The binder covers a surface of the plasmid stabilization protein from Gammaproteobacteria that is formed by an N-terminal strand and two helices, where hydrophobic side chains lie among charged and polar ones. All structures and effects on binding described here are computational predictions, not experimental measurements.

The target sequence is: MANYLVQKAASFRLDEIYQYSLNQWGEKKAKVYISELFDTFSTIEKNKLLSRSIPSEFSVRGYYYQHKKHFVYWKYLKSGEIGIVTILHQRMHQLKHFKNLPVV

The starting design, a 75-residue minibinder, is: NKEELIKEYEELLEKIKKRLKSPSFAIIVERVMEKVRKGVSEEKLKKYIENAKELLKKGESKLFEAFQVLSPLAN

The two are predicted to dock like this:
């Protein structure tokens, strides 16, 4: 049973990543990469210690985990499950960009 | 009985997928279908279907949640 939820921002990012990957590398590779991102969500849920915390100087509580060129941002939900908050490309992974994450 | 539940699950999943219109989630549907066919218990399948239907009764605002409740096997 999956103990994570993909939040709306992350679902939009997944579709954007798919569309970019489709245009750059074709359907087969784009589908594989999306599948890898979902496998990454499972890895995060099963091995939370592999993630790093967002620095405390930001007003956002949460964690992140890198898969290839993307950083997956996640947080604990009230249910005790984890929420996949968003996914940022490596170039967008700057501390100042944490201000754009949904406030928990 | 299990075969009937699988048909109901697949119909519900296809209905949600069509309304959701998310290409990334559509990619996962095939993987979810294979996992269900391989070994999800009848009890779990009934629960997934029930939970998704309850969310769908609340309207379009719950469509995304219903998909995720119905497809916890994507992992």

The binder's second helix lies against the target's helices, and its fourth reaches the strand. Each mutant is compared with the baseline, the best design up to that point.

The first mutant changes Ser22 to Pro and Arg31 to Phe. Ser22, in the loop before helix 2, hydrogen-bonds to target Asp15, while Arg31, within that helix, forms a salt bridge with target Asp39. The pair is strongly disfavored by the calculation, and no reliable pose emerges. Neither new side chain can donate a hydrogen bond to a carboxylate, a plausible cause, although their effects cannot be separated.

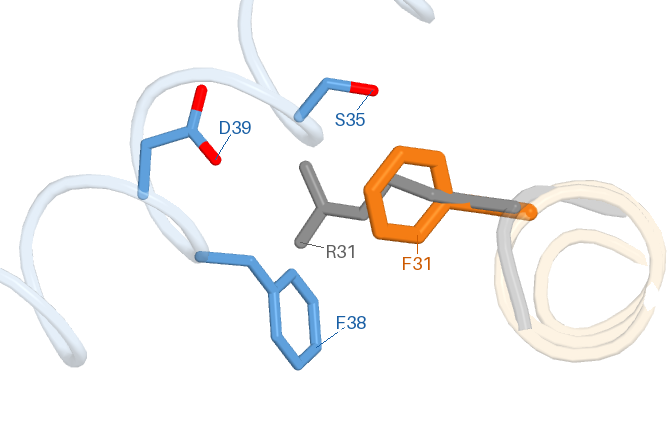
Arg31 to Phe, laid onto the baseline pose near target Ser35, Phe38 and Asp39, with the old side chain gray, the new one orange and target residues blue. Dashes in these pictures mark polar contacts in a single prediction; a bond that most other predictions lack is treated as absent in the text.

Ser24 to Tyr is next combined with Asn75 to Phe. Ser24, in helix 2, rests against target Leu14 and Asp15 and hydrogen-bonds to Asp15 through both backbone and side chain; the C-terminal Asn75 touches target Ser42. Predicted binding falls sharply, and the binder cannot be placed with confidence. Crowding at position 24 is a possible reason, but either substitution may contribute.

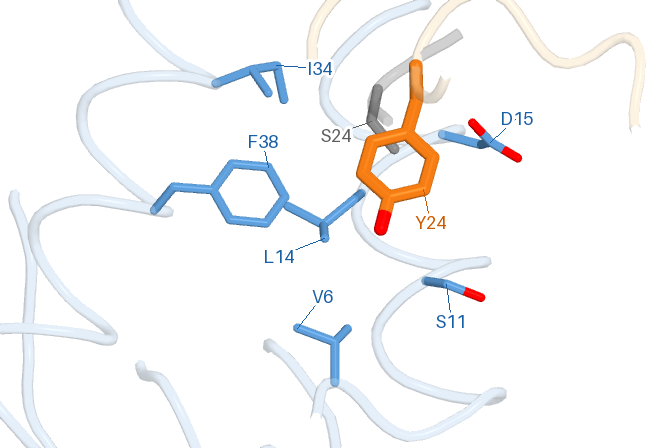
Ser24 to Tyr among target Ser11, Leu14, Asp15, Ile34 and Phe38.

Glu43 to Lys reverses a charge in helix 3, at a position with no persistent target contact. The calculation is essentially indifferent, and the baseline stands. Lysine also finds no partner, presumably because it lies too far from the target.

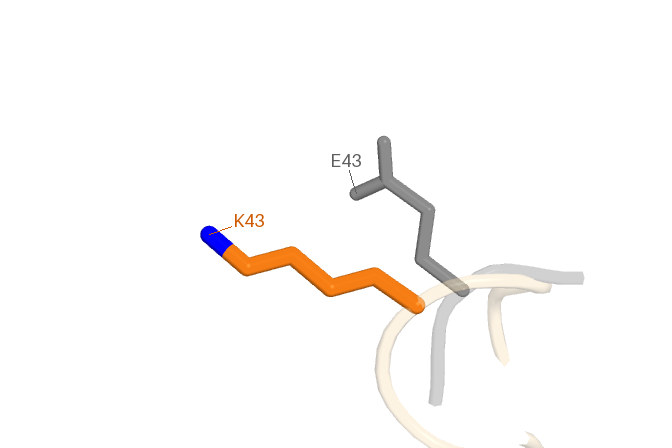
Glu43 to Lys, with no target residue near enough to be drawn.

Pro23 to Val replaces a residue at the start of helix 2 that sits against target Asp15 and Tyr18. The substitution is predicted to diminish binding. No dependable pose is available to explain this, but the rigid proline ring may both fit that surface and help to initiate the helix.

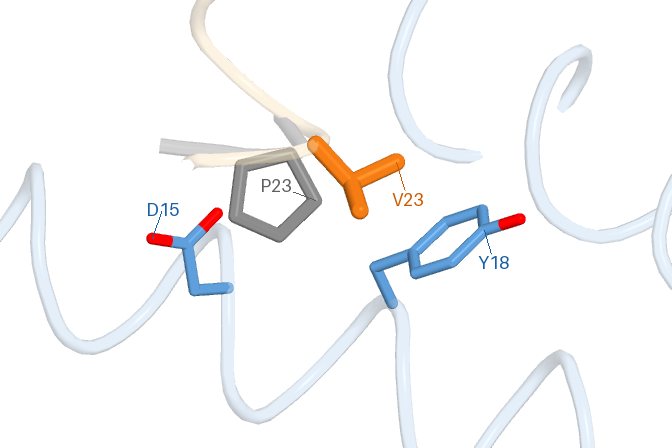
Pro23 to Val beside target Asp15 and Tyr18.

In the same helix, Phe25, which contacts target Val6, Ser11 and Phe38, is changed to Leu. Computed binding is about the same, and phenylalanine is retained. Leucine only grazes target Asp15 and Phe38, suggesting that the ring's contacts contribute little.

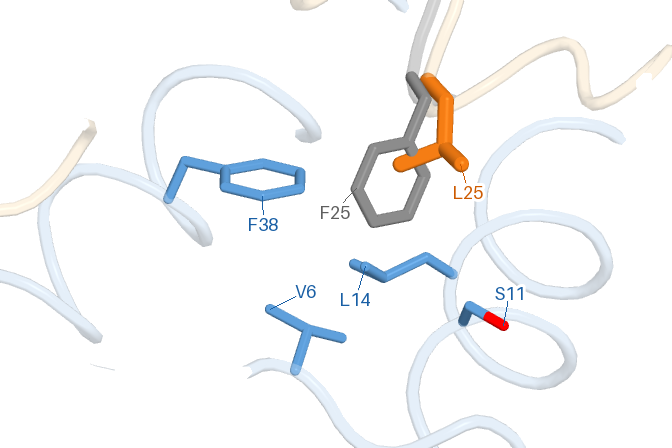
Phe25 to Leu near target Val6, Ser11, Leu14 and Phe38.

Ser22 to Leu alters, on its own, the loop residue that hydrogen-bonds to target Asp15. The calculation heavily disfavors it and leaves the pose uncertain. Like proline, leucine has no hydroxyl, so both results are consistent with a need for the bond to Asp15.

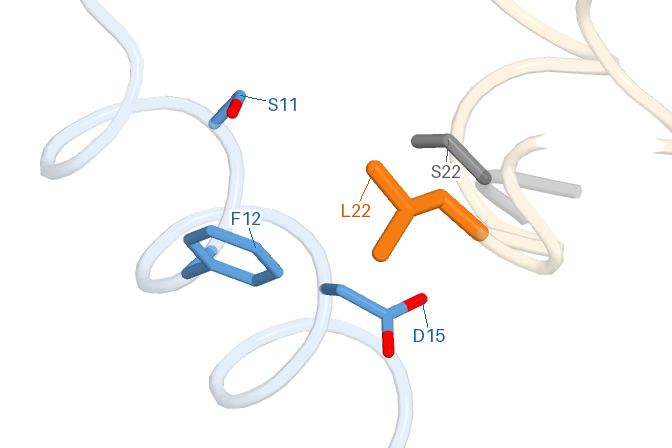
Ser22 to Leu near target Ser11, Phe12 and Asp15.

Ser71 to Gly falls in the loop after helix 4, where serine has no stable contact with the target. It is predicted to boost binding and enters the baseline. The Gly71 backbone hydrogen-bonds to target Tyr4, perhaps because glycine allows a conformation that is difficult for serine. Elsewhere, binder Glu30 gains a salt bridge with target Lys31, and binder Arg31 and Phe67 meet target Ser35 and Val6, respectively. Binder Phe25 loses its original packing, so the benefit may reflect a broader adjustment.

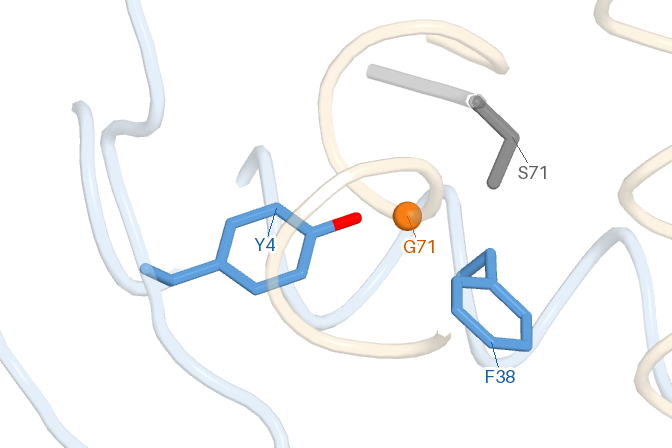
Ser71 to Gly near target Tyr4 and Phe38, with the old binder laid onto the new pose.

On this background, Ser24 to Arg replaces the serine held against target Leu14 and Asp15. A large loss of binding is predicted, with no trustworthy pose. Although arginine complements aspartate in charge, it is probably too long to reproduce the close hydrogen bonding of serine.

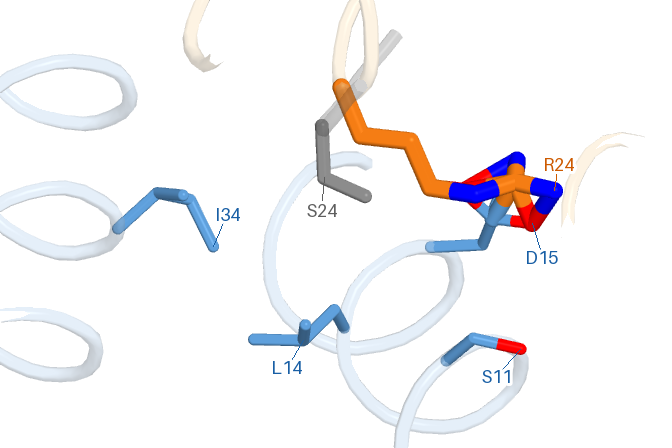
Ser24 to Arg among target Ser11, Leu14, Asp15 and Ile34.

Asn75 to Leu changes the terminal residue, which in the current baseline hydrogen-bonds to target Tyr4 and the backbone of Phe38 while touching Ser42. This mutant is disfavored by the calculation. Leucine makes no lasting contact, and the pose shifts: binder Phe25 regains its original packing, but Arg31 leaves target Ser35, and Phe67 leaves target Val6 and Ser11. The asparagine amide may help to hold the binder in register.

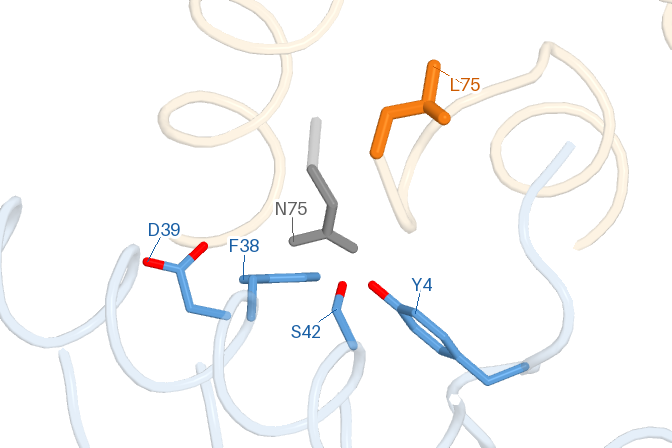
Asn75 to Leu near target Tyr4, Phe38, Asp39 and Ser42.

Glu30 to Asp is paired with Gln68 to Leu. Glu30 reaches from helix 2 to target Lys31, whereas Gln68, in helix 4, lies along target Leu5 and Val6 and hydrogen-bonds to the Val6 backbone. Together the substitutions are expected to diminish binding. The shorter Asp30 loses the salt bridge, and Leu68 keeps only the contact with Leu5. Either polar loss could be responsible.

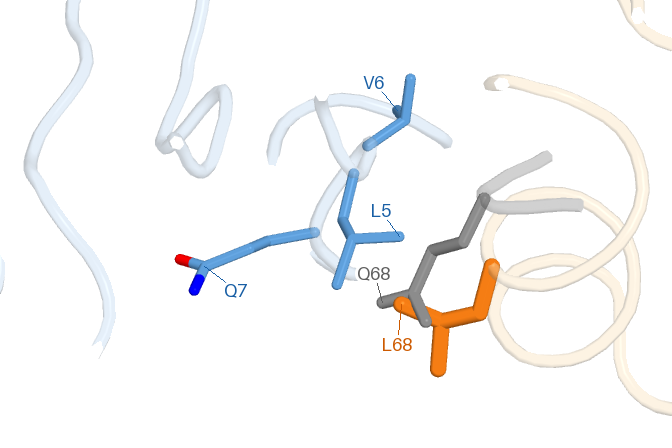
Gln68 to Leu beside target Leu5, Val6 and Gln7.

Phe64 to His alters a helix 4 residue that now rests on target Lys8. The calculation favors it, and His64 joins Gly71 in the baseline. Histidine touches both Gln7 and Lys8 of the target, and binder Ser24 gains hydrogen bonds to the backbone of target Leu14 and Asp15. A smaller, polar ring may suit the glutamine and lysine better than a phenyl group does.

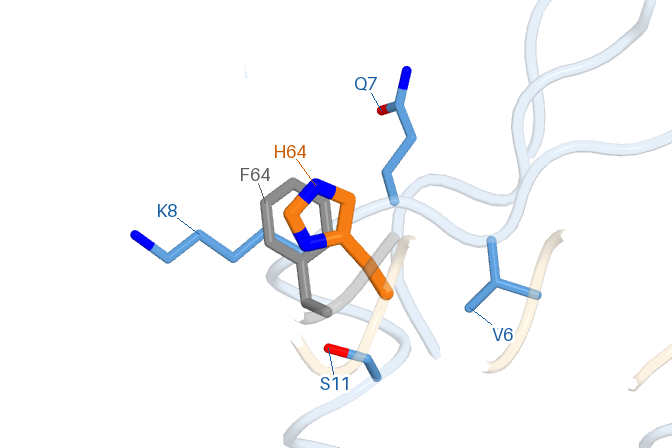
Phe64 to His near target Val6, Gln7, Lys8 and Ser11.

Ser24 to Tyr is then made alone, replacing a serine bonded to the Asp15 side chain and the adjacent target backbone. Modelled binding drops steeply, and no pose is credible. This substitution is therefore sufficient for a large predicted penalty, probably because the ring needs too much room and carries its hydroxyl too far out.

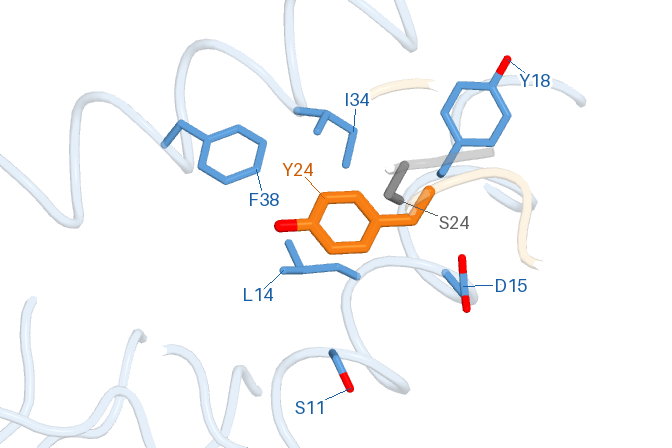
Ser24 to Tyr among target Leu14, Asp15, Tyr18, Ile34 and Phe38.

Glu30 to Phe exchanges the partner of target Lys31 for an aromatic residue. The prediction is for diminished binding. Phe30 does not settle against the target, and, as with aspartate, loss of the salt bridge is a likely cost.

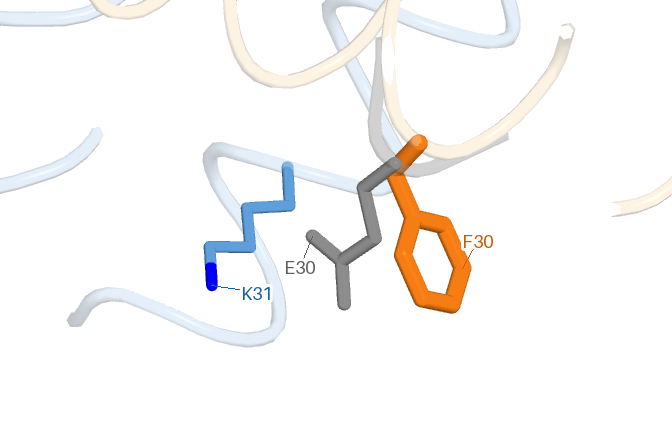
Glu30 to Phe beside target Lys31.

Another mutant combines Ser24 to Val with Glu30 to Pro, replacing the residues bonded to target Asp15 and Lys31. It is strongly disfavored by the calculation. In a shifted pose, Val24 meets target Leu14, Ile34 and Phe38, while Pro30 has no regular partner. Binder Ser22 and Pro23 lose target Asp15, and Gln68 loses target Leu5. Hydrophobic packing apparently fails to replace the polar bonds, although proline may also distort helix 2.

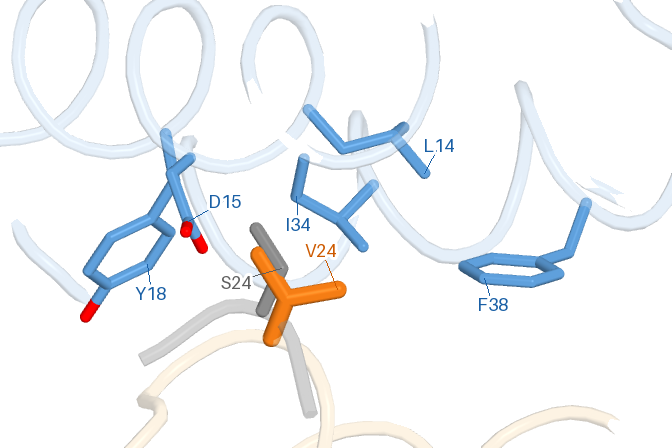
Ser24 to Val among target Leu14, Asp15, Tyr18, Ile34 and Phe38.

Ser24 to Pro and Phe25 to Val alter neighbors, the first bonded to target Leu14 and Asp15 and the second now only brushing Asp15. The pair is predicted to diminish binding. Pro24 fits against target Leu14, Asp15, Tyr18 and Ile34 without hydrogen bonds, Val25 has no consistent contact, and binder Pro23 loses Asp15. Proline is compact and suits the first turn of a helix, which may explain why the penalty is milder than in the other Ser24 mutants so far.

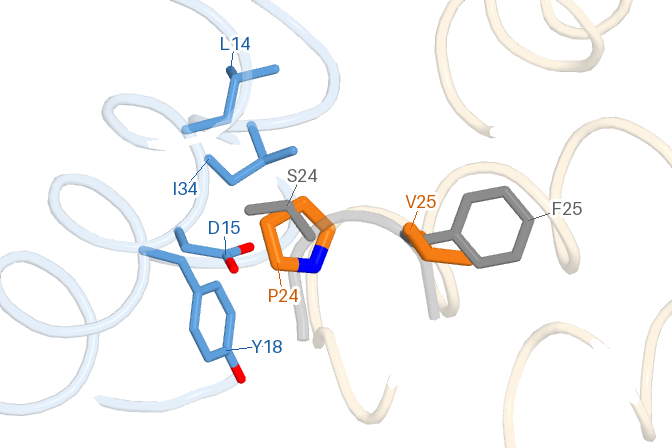
Ser24 to Pro and Phe25 to Val near target Leu14, Asp15, Tyr18 and Ile34.

Ser24 to Glu, again opposite target Asp15, is accompanied by Phe67 to Ile in helix 4, where the ring contacts target Val6, Ser11, Leu14 and Phe38. Computed binding is greatly diminished, and the pose is unresolved. Glutamate may crowd the site and repel Asp15, while isoleucine may cover less of the hydrophobic patch; neither effect is isolated.

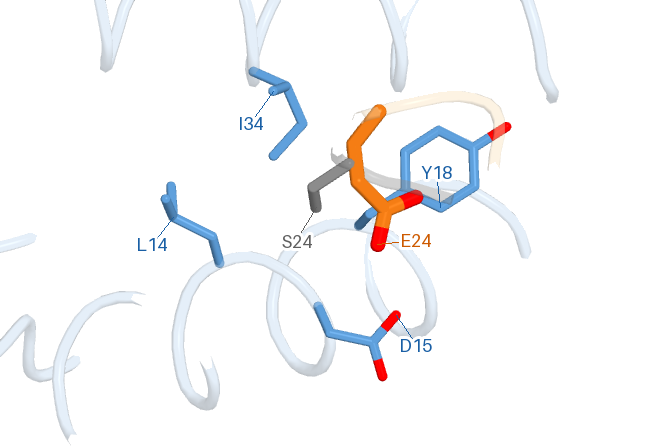
Ser24 to Glu among target Leu14, Asp15, Tyr18 and Ile34.

Ile28 to Thr changes a helix 2 residue that leans on target Phe38. The calculation disfavors it by a wide margin. Threonine scarcely reaches Phe38, binder Ser24 loses its bonds to the target backbone, and Arg31 loses its bond to the backbone of target Ser35, although binder Leu73 gains contact with target Met1. The larger, nonpolar isoleucine probably seats the helix so that these bonds can form.

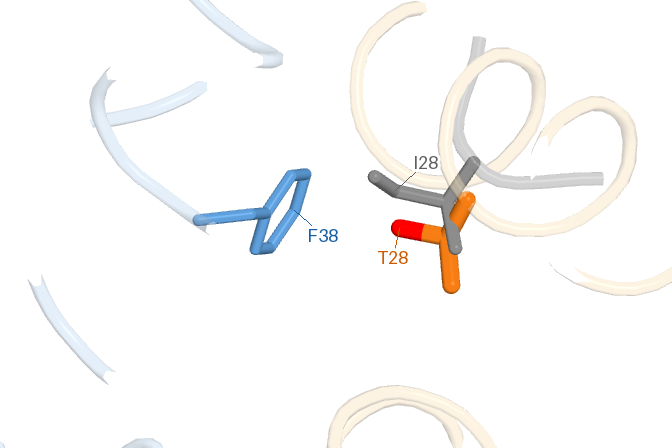
Ile28 to Thr beside target Phe38.

Ile27 to Val is combined with Phe67 to Tyr. Ile27, in helix 2, contacts target Tyr18, Lys31 and Ile34, and Phe67 covers target Val6, Ser11, Leu14 and Phe38. The mutant is predicted to boost binding, and both substitutions are kept. Each new residue retains its predecessor's partners, and binder Ile28 gains target Ile34. Meanwhile, Arg31 no longer packs against target Ser35, and Asn75 loses its hydrogen bonds to target Tyr4 and Phe38. These contacts do not clearly explain the gain, which cannot be assigned to either substitution.

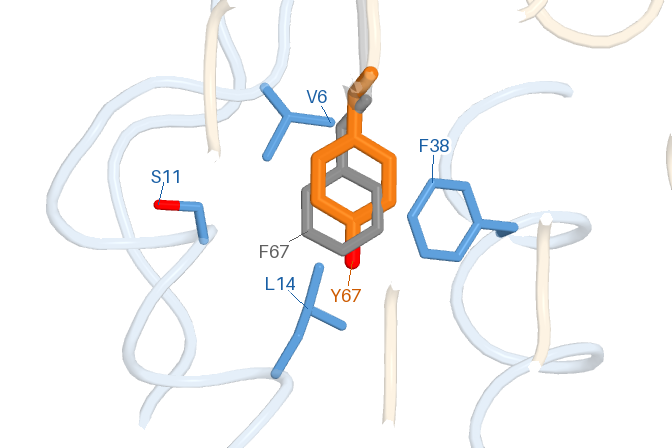
Phe67 to Tyr among target Val6, Ser11, Leu14 and Phe38.

This mutant is the best design overall, carrying Ile27 to Val, Phe64 to His, Phe67 to Tyr and Ser71 to Gly. It is predicted to bind far better than the starting design, and its interface is modelled with confidence. Its sequence is: NKEELIKEYEELLEKIKKRLKSPSFAVIVERVMEKVRKGVSEEKLKKYIENAKELLKKGESKLHEAYQVLGPLAN

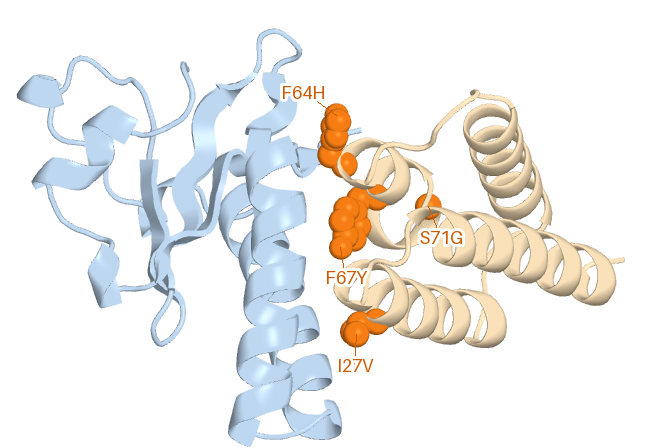
The final complex, with the target pale blue, the binder pale orange and the side chains that differ from the start as orange spheres.

The predictions favor a binder that meets target Asp15 closely, with small hydrogen-bonding side chains at positions 22 and 24 and a proline between them. They also favor nonpolar cover for target Val6, Leu14, Ile34 and Phe38, supplied here by aliphatic residues at 27 and 28 and an aromatic ring at 67. Around this center, binder Glu30 and Arg31 complement target Lys31 and Asp39. Histidine is preferred to phenylalanine at 64 and glycine to serine at 71, while asparagine at 75 and, less certainly, glutamine at 68 are preferred to leucine. Leucine at 25 and lysine at 43 make little difference. The calculations argue against replacing either serine that meets target Asp15, especially with a bulky residue, against a smaller polar side chain at 28, and against giving up the salt bridges for hydrophobic bulk.